Shaping a nanobody against an HK97 gp10 family phage protein

The starting design is a 122-residue nanobody that lies across the strands of its target, an HK97 gp10 family phage protein from a Dehalococcoidia bacterium, with CDR3 reaching a helix.

Target sequence: MVTQDLDTRLRTLQRLHRIAGESREGGAGVTEAAEARAVATLEQVWDSAAAEDSTFRESTFVTVTGDGAVQFEWESEAVAIEVVIEPEGGFTVYVHEEGQEPEEWNPAELADATEAIERGWSGTRRAARGV

Starting nanobody: DVQLVESGGGLVQAGGSLRLSCAASGFTLSDYRVYWGRQAPGKGREWVSGINKLGYPAAYASSVKGRFTISRDNAKNTLYLQMNNLKPEDTALYYCARPKGPDGGDSDDLYWGQGTQVTVSS

Computed backbone of the complex, before any changes:
């Protein structure tokens, strides 16, 4: 009972389904195909090393843009990661670590996007705790 | 307690510029992700841009990328949206918003401002 209410992944997927549906009520919005790519993205990210950190999991946020993209966000006190699932395919990954210039990657494949997320989160987590 | 008050809207010619402000009270703006959204008559709500807790702009909607800039002044506890090269399709009520909690799980529960109207004439 209590553990079922703590599954951030499920709550995020439920929100994604709802806001994607709402986006379509005004005309052009998040397509079913784009929603499916976003679901696949979250599922792969949750299998990644980043999701072993409870701060990562609990910070998960999803929104949509007016041009039909889905955006995931993760953050801690020291790093912010934002991933745009582009409506035509591909990804934009932003990583901002406190005290550094933001980095942007544009991977075509989900595996490369996941690797960028893992690297951004792990490096910032290690640096913040190690020093 | 928590309040978000938007201002700076108005009537502007296409190609013109406006700067919207969102004054926050009852909380420290930099402790949260914060967003601008807009809603045109008869259309659904559109997320326009966000700014993370570290103060860096998040992704912009493609319809406004390159024209709109989100920013924050922590000393004034105020969020801004600089809108350049305005087009008639930018006509909408513009809102700022933040999540009610710092965790992503409550994203449906947002504090919204009342909005400021932007009208772009051709």
């Amino acid at each position: 009972m209590v553990t079922q209410d703590l599954d951030t992944r499920l709550r995020t997927l439920q929100r994604l389904h709802r806001i994607a549906g709402e986006s379509r009520e005004g005309g052009a919005g998040v397509t079913e195909a784009a929603e499916a790519r976003a679901v696949a993205t979250l599922e792969q990210v949750w299998d990644s090393a980043a999701a072993e950190d409870s701060t990562f999991r609990e910070s998960t946020f999803v929104t949509v843009t007016g041009d039909g993209a889905v955006q995931f966000e993760w953050e801690s006190e020291a790093v912010a990661i934002e991933v745009v699932i582009e409506p035509e395919g591909g990804f934009t990954v932003y990583v901002h670590e406190e005290g550094q210039e933001p980095e942007e990657w544009n991977p075509a494949e989900l595996a490369d996007a996941t690797e960028a997320i893992e690297r951004g989160w792990s490096g910032t987590r290690r640096a913040a705790r190690g020093v | 307690d928590v309040q978000l008050v938007e201002s700076g809207g108005g009537l502007v010619q296409a190609g013109g510029s406006l700067r919207l402000s969102c004054a926050a009270s009852g909380f420290t703006l930099s402790d949260y992700r914060v967003y601008w959204g807009r809603q045109a008559p008869g259309k659904g709500r559109e997320w326009v841009s966000g700014i993370n807790k570290l103060g860096y702009p998040a992704a912009y909607a493609s319809s406004v990328k390159g024209r709109f800039t989100i920013s924050r002044d922590n000393a004034k506890n105020t969020l801004y949206l600089q809108m350049n090269n305005l087009k008639p399709e930018d006509t909408a009520l513009y809102y700022c918003a933040r999540p009610k909690g710092p965790d992503g799980g409550d994203s449906d529960d947002l504090y919204w401002g009342q909005g400021t109207q932007v009208t772009v004439s051709s």

Numbering is sequential along each chain and follows no antibody scheme. The binder's Arg33, in CDR1, pairs with target Glu73 and Glu75. CDR2 covers target Val79, Ala80 and His96, while CDR3 meets target Arg15 and Arg18. All structures and outcomes here come from computed predictions, and none has been measured. Each step mutates the working design, meaning the best one so far.

1. The binder's Asn52, in CDR2, rests against target Ala80, and its Gly104, in CDR3, grazes target Phe61. What is the expected effect of Asn52Gly with Gly104Gln? The pair is expected to diminish binding, so the starting design stays. The variant cannot be placed reliably on the target, leaving no contacts to show which mutation is responsible.

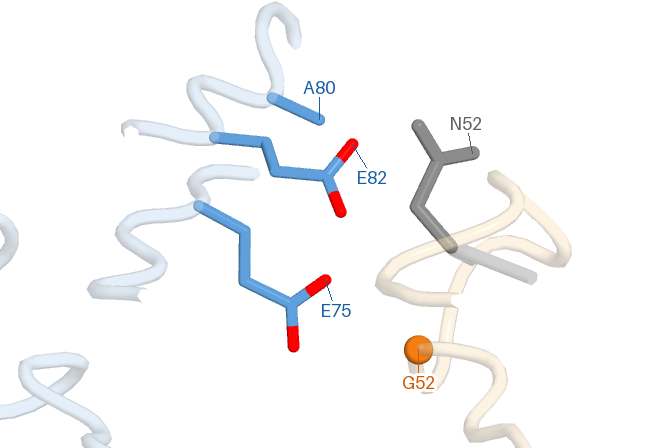
Asn52Gly is shown with the old side chain in gray, the new residue in orange, and target Glu75, Ala80 and Glu82 in blue. Each close-up shows one of several predicted models, with close polar atoms joined by dashes; the discussion ignores those that don't recur across predictions.

2. The binder's Leu110, in CDR3, has no lasting contact with the target. Would passing over Leu110Asp mean missing a better binder? Yes, it is predicted to bind far better, and it joins the working design. Asp110 forms a salt bridge with target Arg15, probably turning an idle position into an anchor. Elsewhere, binder Trp47 gains a backbone hydrogen bond with target Val64, and binder Arg45 pairs with target Glu22, though close to the like charge of target Arg18. Binder Tyr35 loses its hydrogen bond to target Glu73.

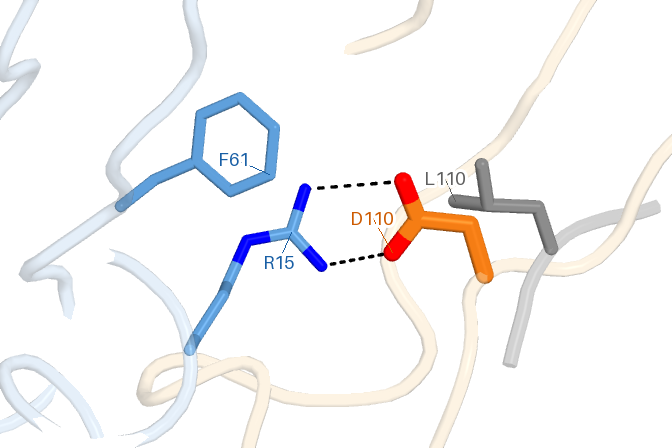
Leu110Asp is shown with target Arg15 and Phe61.

3. Besides pairing with two glutamates, binder Arg33 lies against target Phe61 and hydrogen-bonds to the backbone of target Ser59. Should Arg33Tyr help the nanobody engage? No, it should greatly hinder engagement, and it is not kept. No dependable binding arrangement emerges. Tyrosine retains bulk but lacks the positive charge that this acidic patch appears to need.

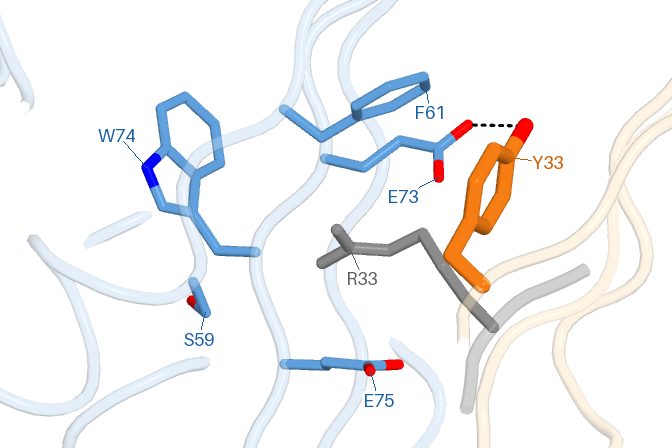
Arg33Tyr is shown with target Ser59, Phe61, Glu73 and Glu75.

4. In CDR2, binder Tyr56 leans on target His96, and the backbone of binder Pro57 hydrogen-bonds to the same residue. How does Tyr56Phe with Pro57Asn change affinity? Predicted affinity rises sharply, and both mutations are carried forward. Phe56 contacts target Val79, Ala80, His96 and Glu98. Asn57 touches target Ala80 and hydrogen-bonds to target Glu82 and His96. Broader ring packing and new polar bonds plausibly outweigh some packing lost by binder Arg33 and Asn52, though this step cannot divide the credit.

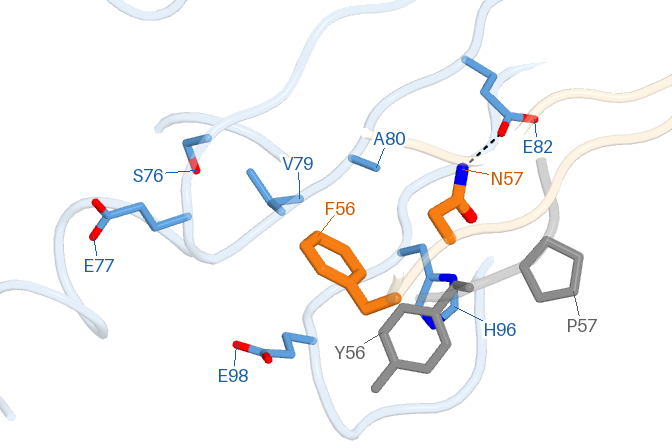
Tyr56Phe and Pro57Asn are shown with target Val79, Ala80, Glu82, His96 and Glu98.

5. With binder Asn57 now bonded to target Glu82 and His96, does the reversal Asn57Pro strengthen or weaken the complex? It greatly weakens the modelled complex, so Asn57 stays. Proline only brushes target His96, and binder Phe56 loses touch with target Val79 and Ala80, although some packing returns elsewhere. Asparagine thus seems both to supply hydrogen bonds and to help seat its neighbor.

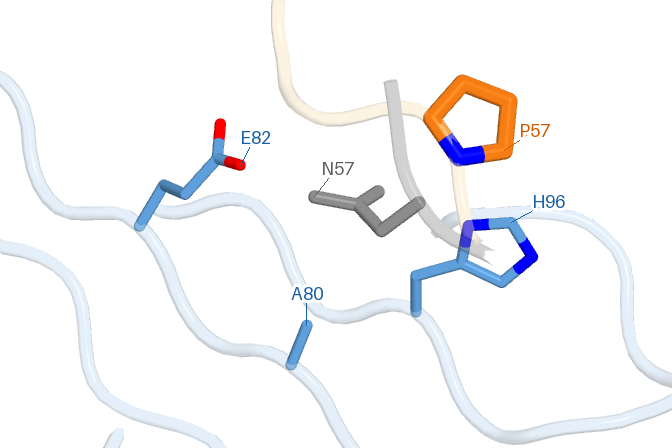
Asn57Pro is shown with target Ala80, Glu82 and His96.

6. Binder Phe56 covers the patch around target Val79 and His96, while binder Asp108, in CDR3, has a backbone hydrogen bond to target Arg18. What should Phe56Ile with Asp108Glu do to binding? A steep decline is expected, and neither is kept. The variant has no convincing placement. Branched isoleucine may fit poorly where a flat ring lay, but this step alone cannot separate the mutations.

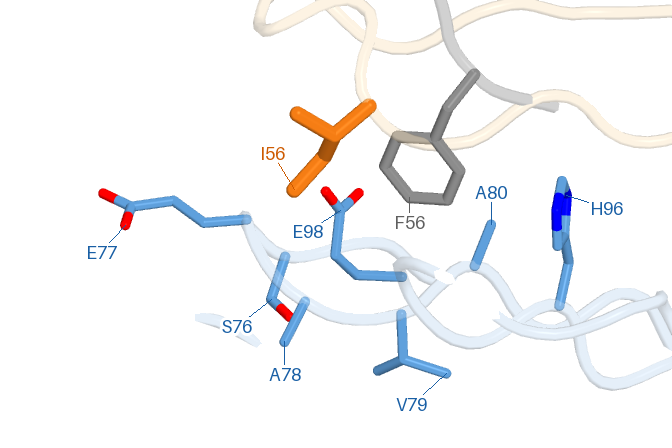
Phe56Ile is shown with target Val79, Ala80, His96 and Glu98.

7. Binder Arg33 forms salt bridges with target Glu73 and Glu75, as binder Asp109 in CDR3 does with target Arg18. Would leaving out Arg33Ser with Asp109Trp forfeit a better binder? No, predicted binding falls a long way, and the pair is dropped. Its contacts are unresolved, but each mutation removes a charge that complements the target, so either could be costly.

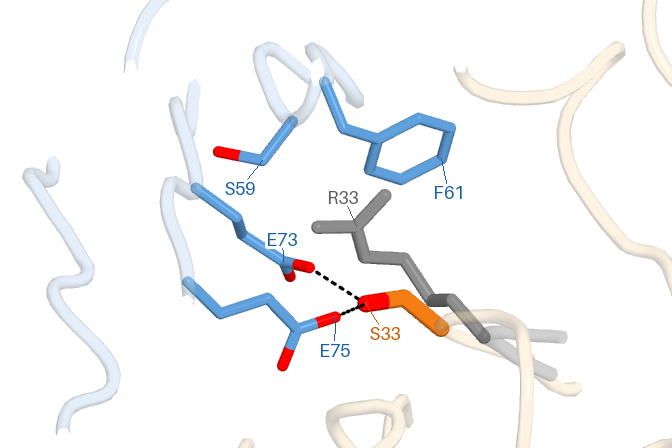
Arg33Ser is shown with target Ser59, Phe61, Glu73 and Glu75.

8. The ring of binder Phe56 touches target Glu98 as well as Val79, Ala80 and His96. Would Phe56Arg help engagement? No, it is predicted to hinder it severely, and Phe56 remains. The nanobody finds no reliable seat. Despite the nearby glutamate, this patch seems to favor a nonpolar ring over a flexible, charged chain.

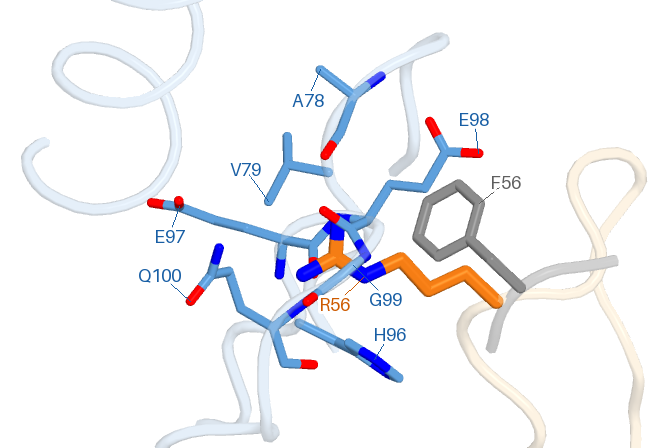
Phe56Arg is overlaid on the working design's pose, near target Val79, His96, Glu97 and Glu98.

9. Binder Phe56 sits on the target's Val79 patch, and binder Asp110 pairs with target Arg15. How does Phe56Asn with Asp110Gln affect affinity? Computed affinity drops steeply, and the working design stands. There is no trustworthy structure to inspect, but losing the ring, the negative charge or both could account for the drop.

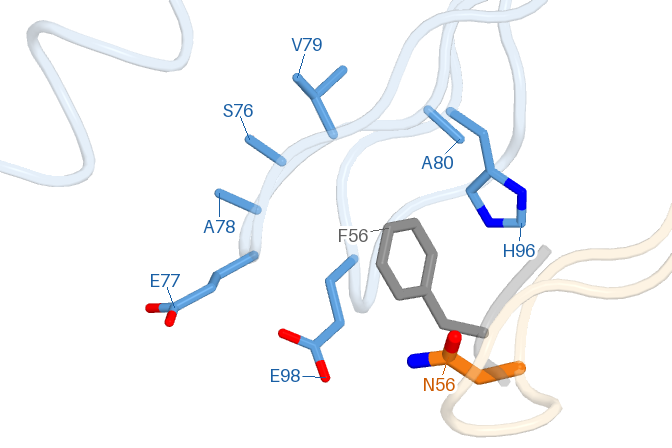
Phe56Asn is overlaid on the working design's pose, near target Val79, Ala80, His96 and Glu98.

10. Binder Asp108 meets target Arg18 through a backbone hydrogen bond. Does Asp108Glu alone strengthen or weaken the complex? It is predicted to do neither appreciably, so Asp108 stays. Glutamate keeps the same bond, probably because a backbone contact depends little on side-chain length. This points to Phe56Ile as the likelier cause of the decline in step 6.

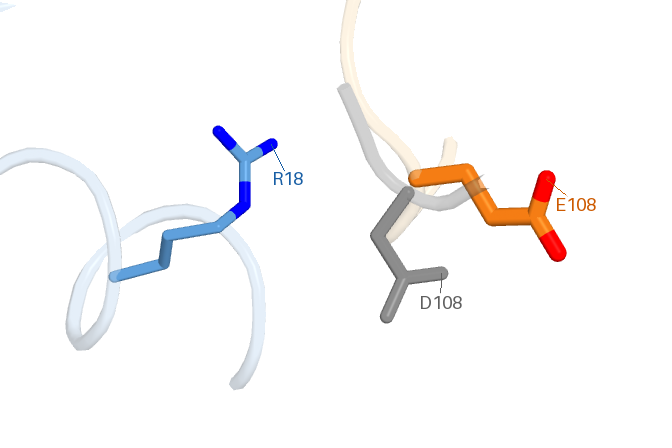
Asp108Glu is shown with target Arg18.

11. Binder Arg33 reaches target Ser59, Phe61, Glu73 and Glu75. What effect is expected from Arg33Val? It is expected to diminish binding greatly and is set aside. No clear docking position emerges. Valine, like tyrosine and serine, cannot form salt bridges, which suggests that this site needs a long, positively charged side chain.

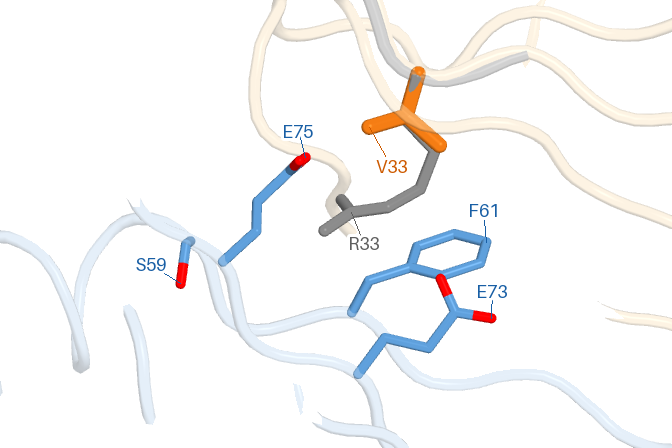
Arg33Val is overlaid on the working design's pose, near target Ser59, Phe61, Glu73 and Glu75.

12. Binder Phe56 rests on the target's Val79 patch, and binder Asp109 pairs with target Arg18. Would skipping Phe56Met with Asp109Phe mean missing an improvement? No, modelled binding is far weaker, and neither is retained. The binding geometry is uncertain. Methionine may be a poor substitute for the ring, or the lost charge at 109 may dominate.

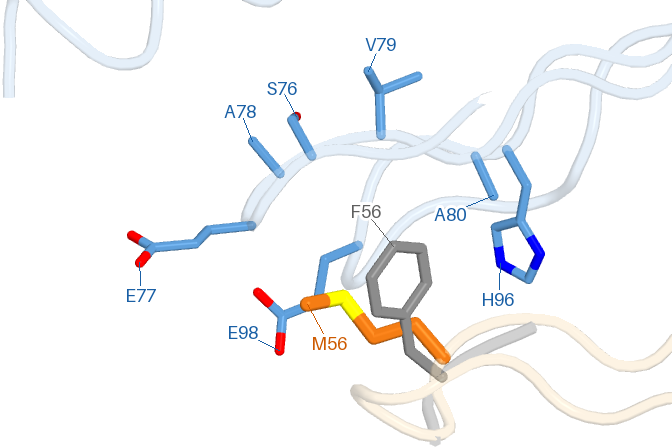
Phe56Met is overlaid on the working design's pose, near target Val79, Ala80, His96 and Glu98.

13. In the working design, binder Asn52 hydrogen-bonds to target Glu75. Should Asn52Lys help the nanobody engage? No, it is predicted to hinder engagement badly, so Asn52 stays. Lysine does form salt bridges with target Glu73 and Glu82. However, binder Trp47 loses its backbone bond with target Val64, binder Leu54 leaves target Glu77, and binder Asp109 comes near the like charge of target Glu22. Accommodating the longer side chain may shift the whole interface, costing more than the new bridges provide.

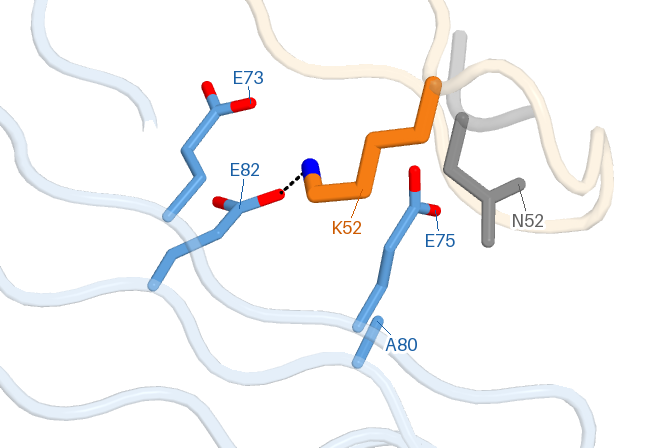
Asn52Lys is shown with target Glu73, Glu75, Ala80 and Glu82.

14. Binder Phe56 lies on the target's Val79 patch, whereas binder Gly101, in CDR3, makes no consistent contact. How does Phe56Tyr with Gly101Ser change affinity? Predicted affinity is much lower, and both are discarded. No credible placement is available to explain why. The added hydroxyl on the ring may be unwelcome, or serine may restrict the shape of CDR3.

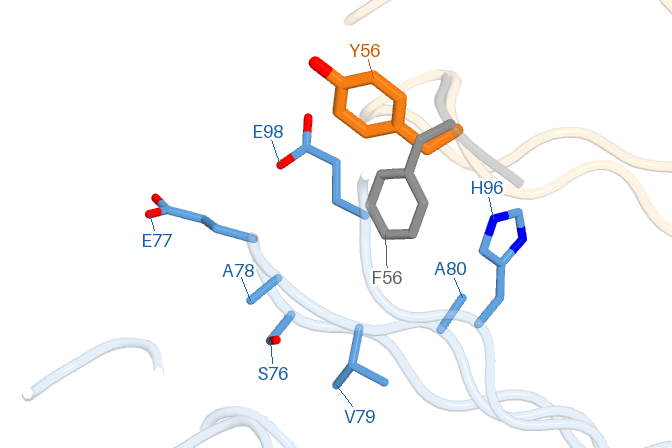
Phe56Tyr is overlaid on the working design's pose, near target Val79, Ala80, His96 and Glu98.

15. Within CDR2, binder Asn52 bonds to target Glu75, and binder Ala59 skims target Gln71 and Glu82. Does Asn52Ile with Ala59Leu strengthen or weaken the complex? The predicted complex is far weaker, so neither carries forward. Ile52 presses against target Glu75 and Ala80, and Leu59 against target Glu73 and Glu82. Target Glu75 loses its hydrogen bonds with position 52 and the backbone of binder Lys53. Covering acidic groups with hydrocarbon is probably costly, and either mutation could contribute.

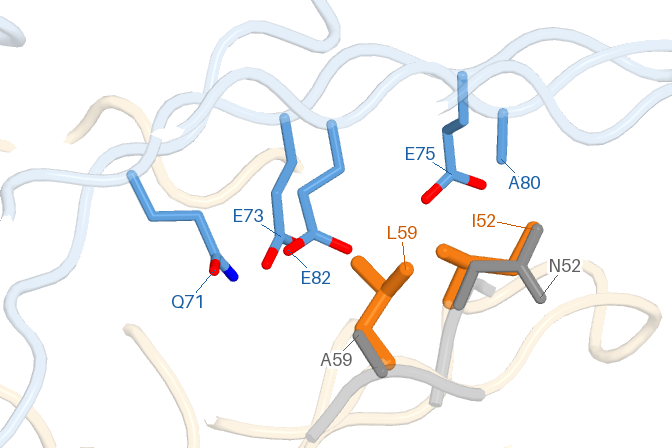
Asn52Ile and Ala59Leu are shown with target Gln71, Glu73, Glu75, Ala80 and Glu82.

16. Binder Phe56 contacts the target's Val79 patch, and binder Asp110 holds target Arg15. What is expected of Phe56Leu with Asp110Lys? Binding is expected to diminish sharply, leaving the working design unchanged. The variant cannot be positioned with confidence. Lysine could repel target Arg15, and leucine may cover less than the ring, but their effects are not separated.

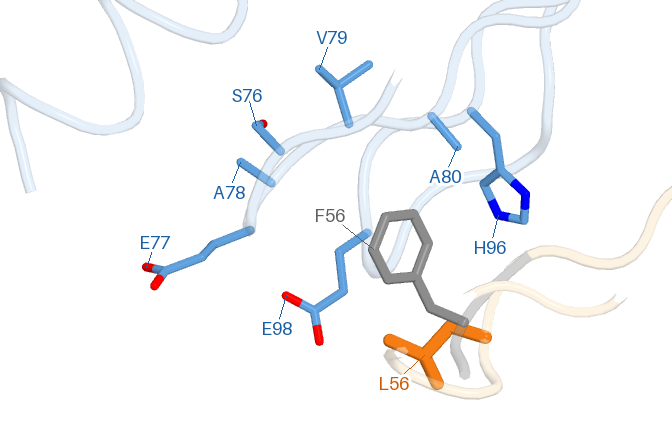
Phe56Leu is overlaid on the working design's pose, near target Val79, Ala80, His96 and Glu98.

17. Given the salt bridge between binder Asp110 and target Arg15, would omitting Asp110Phe mean missing a better binder? No, predicted binding is far poorer, and Asp110 stays. Phenylalanine lies against target Arg15 and Phe61, but the salt bridge disappears, as does the backbone bond between binder Trp47 and target Val64. As with the original leucine, nonpolar bulk seems no substitute for negative charge.

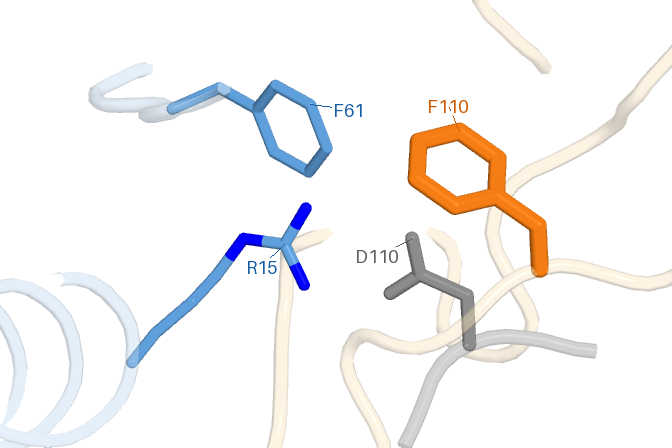
Asp110Phe is shown with target Arg15 and Phe61.

The best design overall is the one from step 4, carrying Leu110Asp, Tyr56Phe and Pro57Asn. It is predicted to bind far better than the start, with moderate confidence in the modelled interface.

Final nanobody: DVQLVESGGGLVQAGGSLRLSCAASGFTLSDYRVYWGRQAPGKGREWVSGINKLGFNAAYASSVKGRFTISRDNAKNTLYLQMNNLKPEDTALYYCARPKGPDGGDSDDDYWGQGTQVTVSS

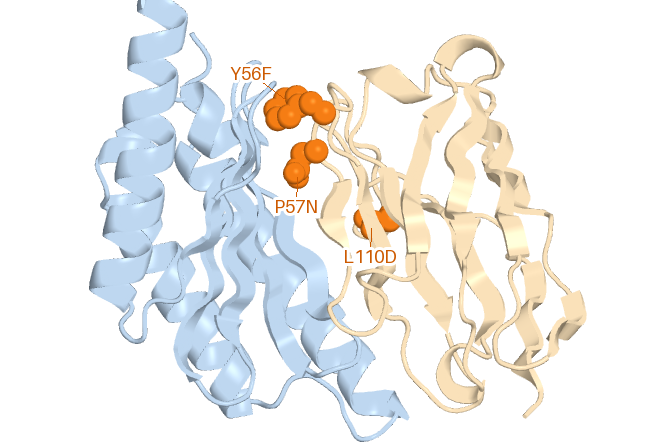
The whole final complex is shown with the target in pale blue, the binder in pale orange, and the side chains of binder Phe56, Asn57 and Asp110 as orange spheres.

Against this target, the predictions favor matching charges in two places: binder Arg33 against target Glu73 and Glu75, and an acidic CDR3 with Asp110 facing target Arg15. Binder Asp109 pairs with target Arg18, though it is never changed alone. In CDR2, they favor a nonpolar ring at 56 over target Val79, Ala80 and His96, with compact, hydrogen-bonding asparagines at 52 and 57. The backbone bond from framework Trp47 to target Val64 also appears worth preserving, while binder position 108 accepts either acidic residue. The predictions argue against uncharged residues at 33 or 110, arginine at 56, proline at 57 and extra bulk at 52, even when the replacement makes new contacts of its own.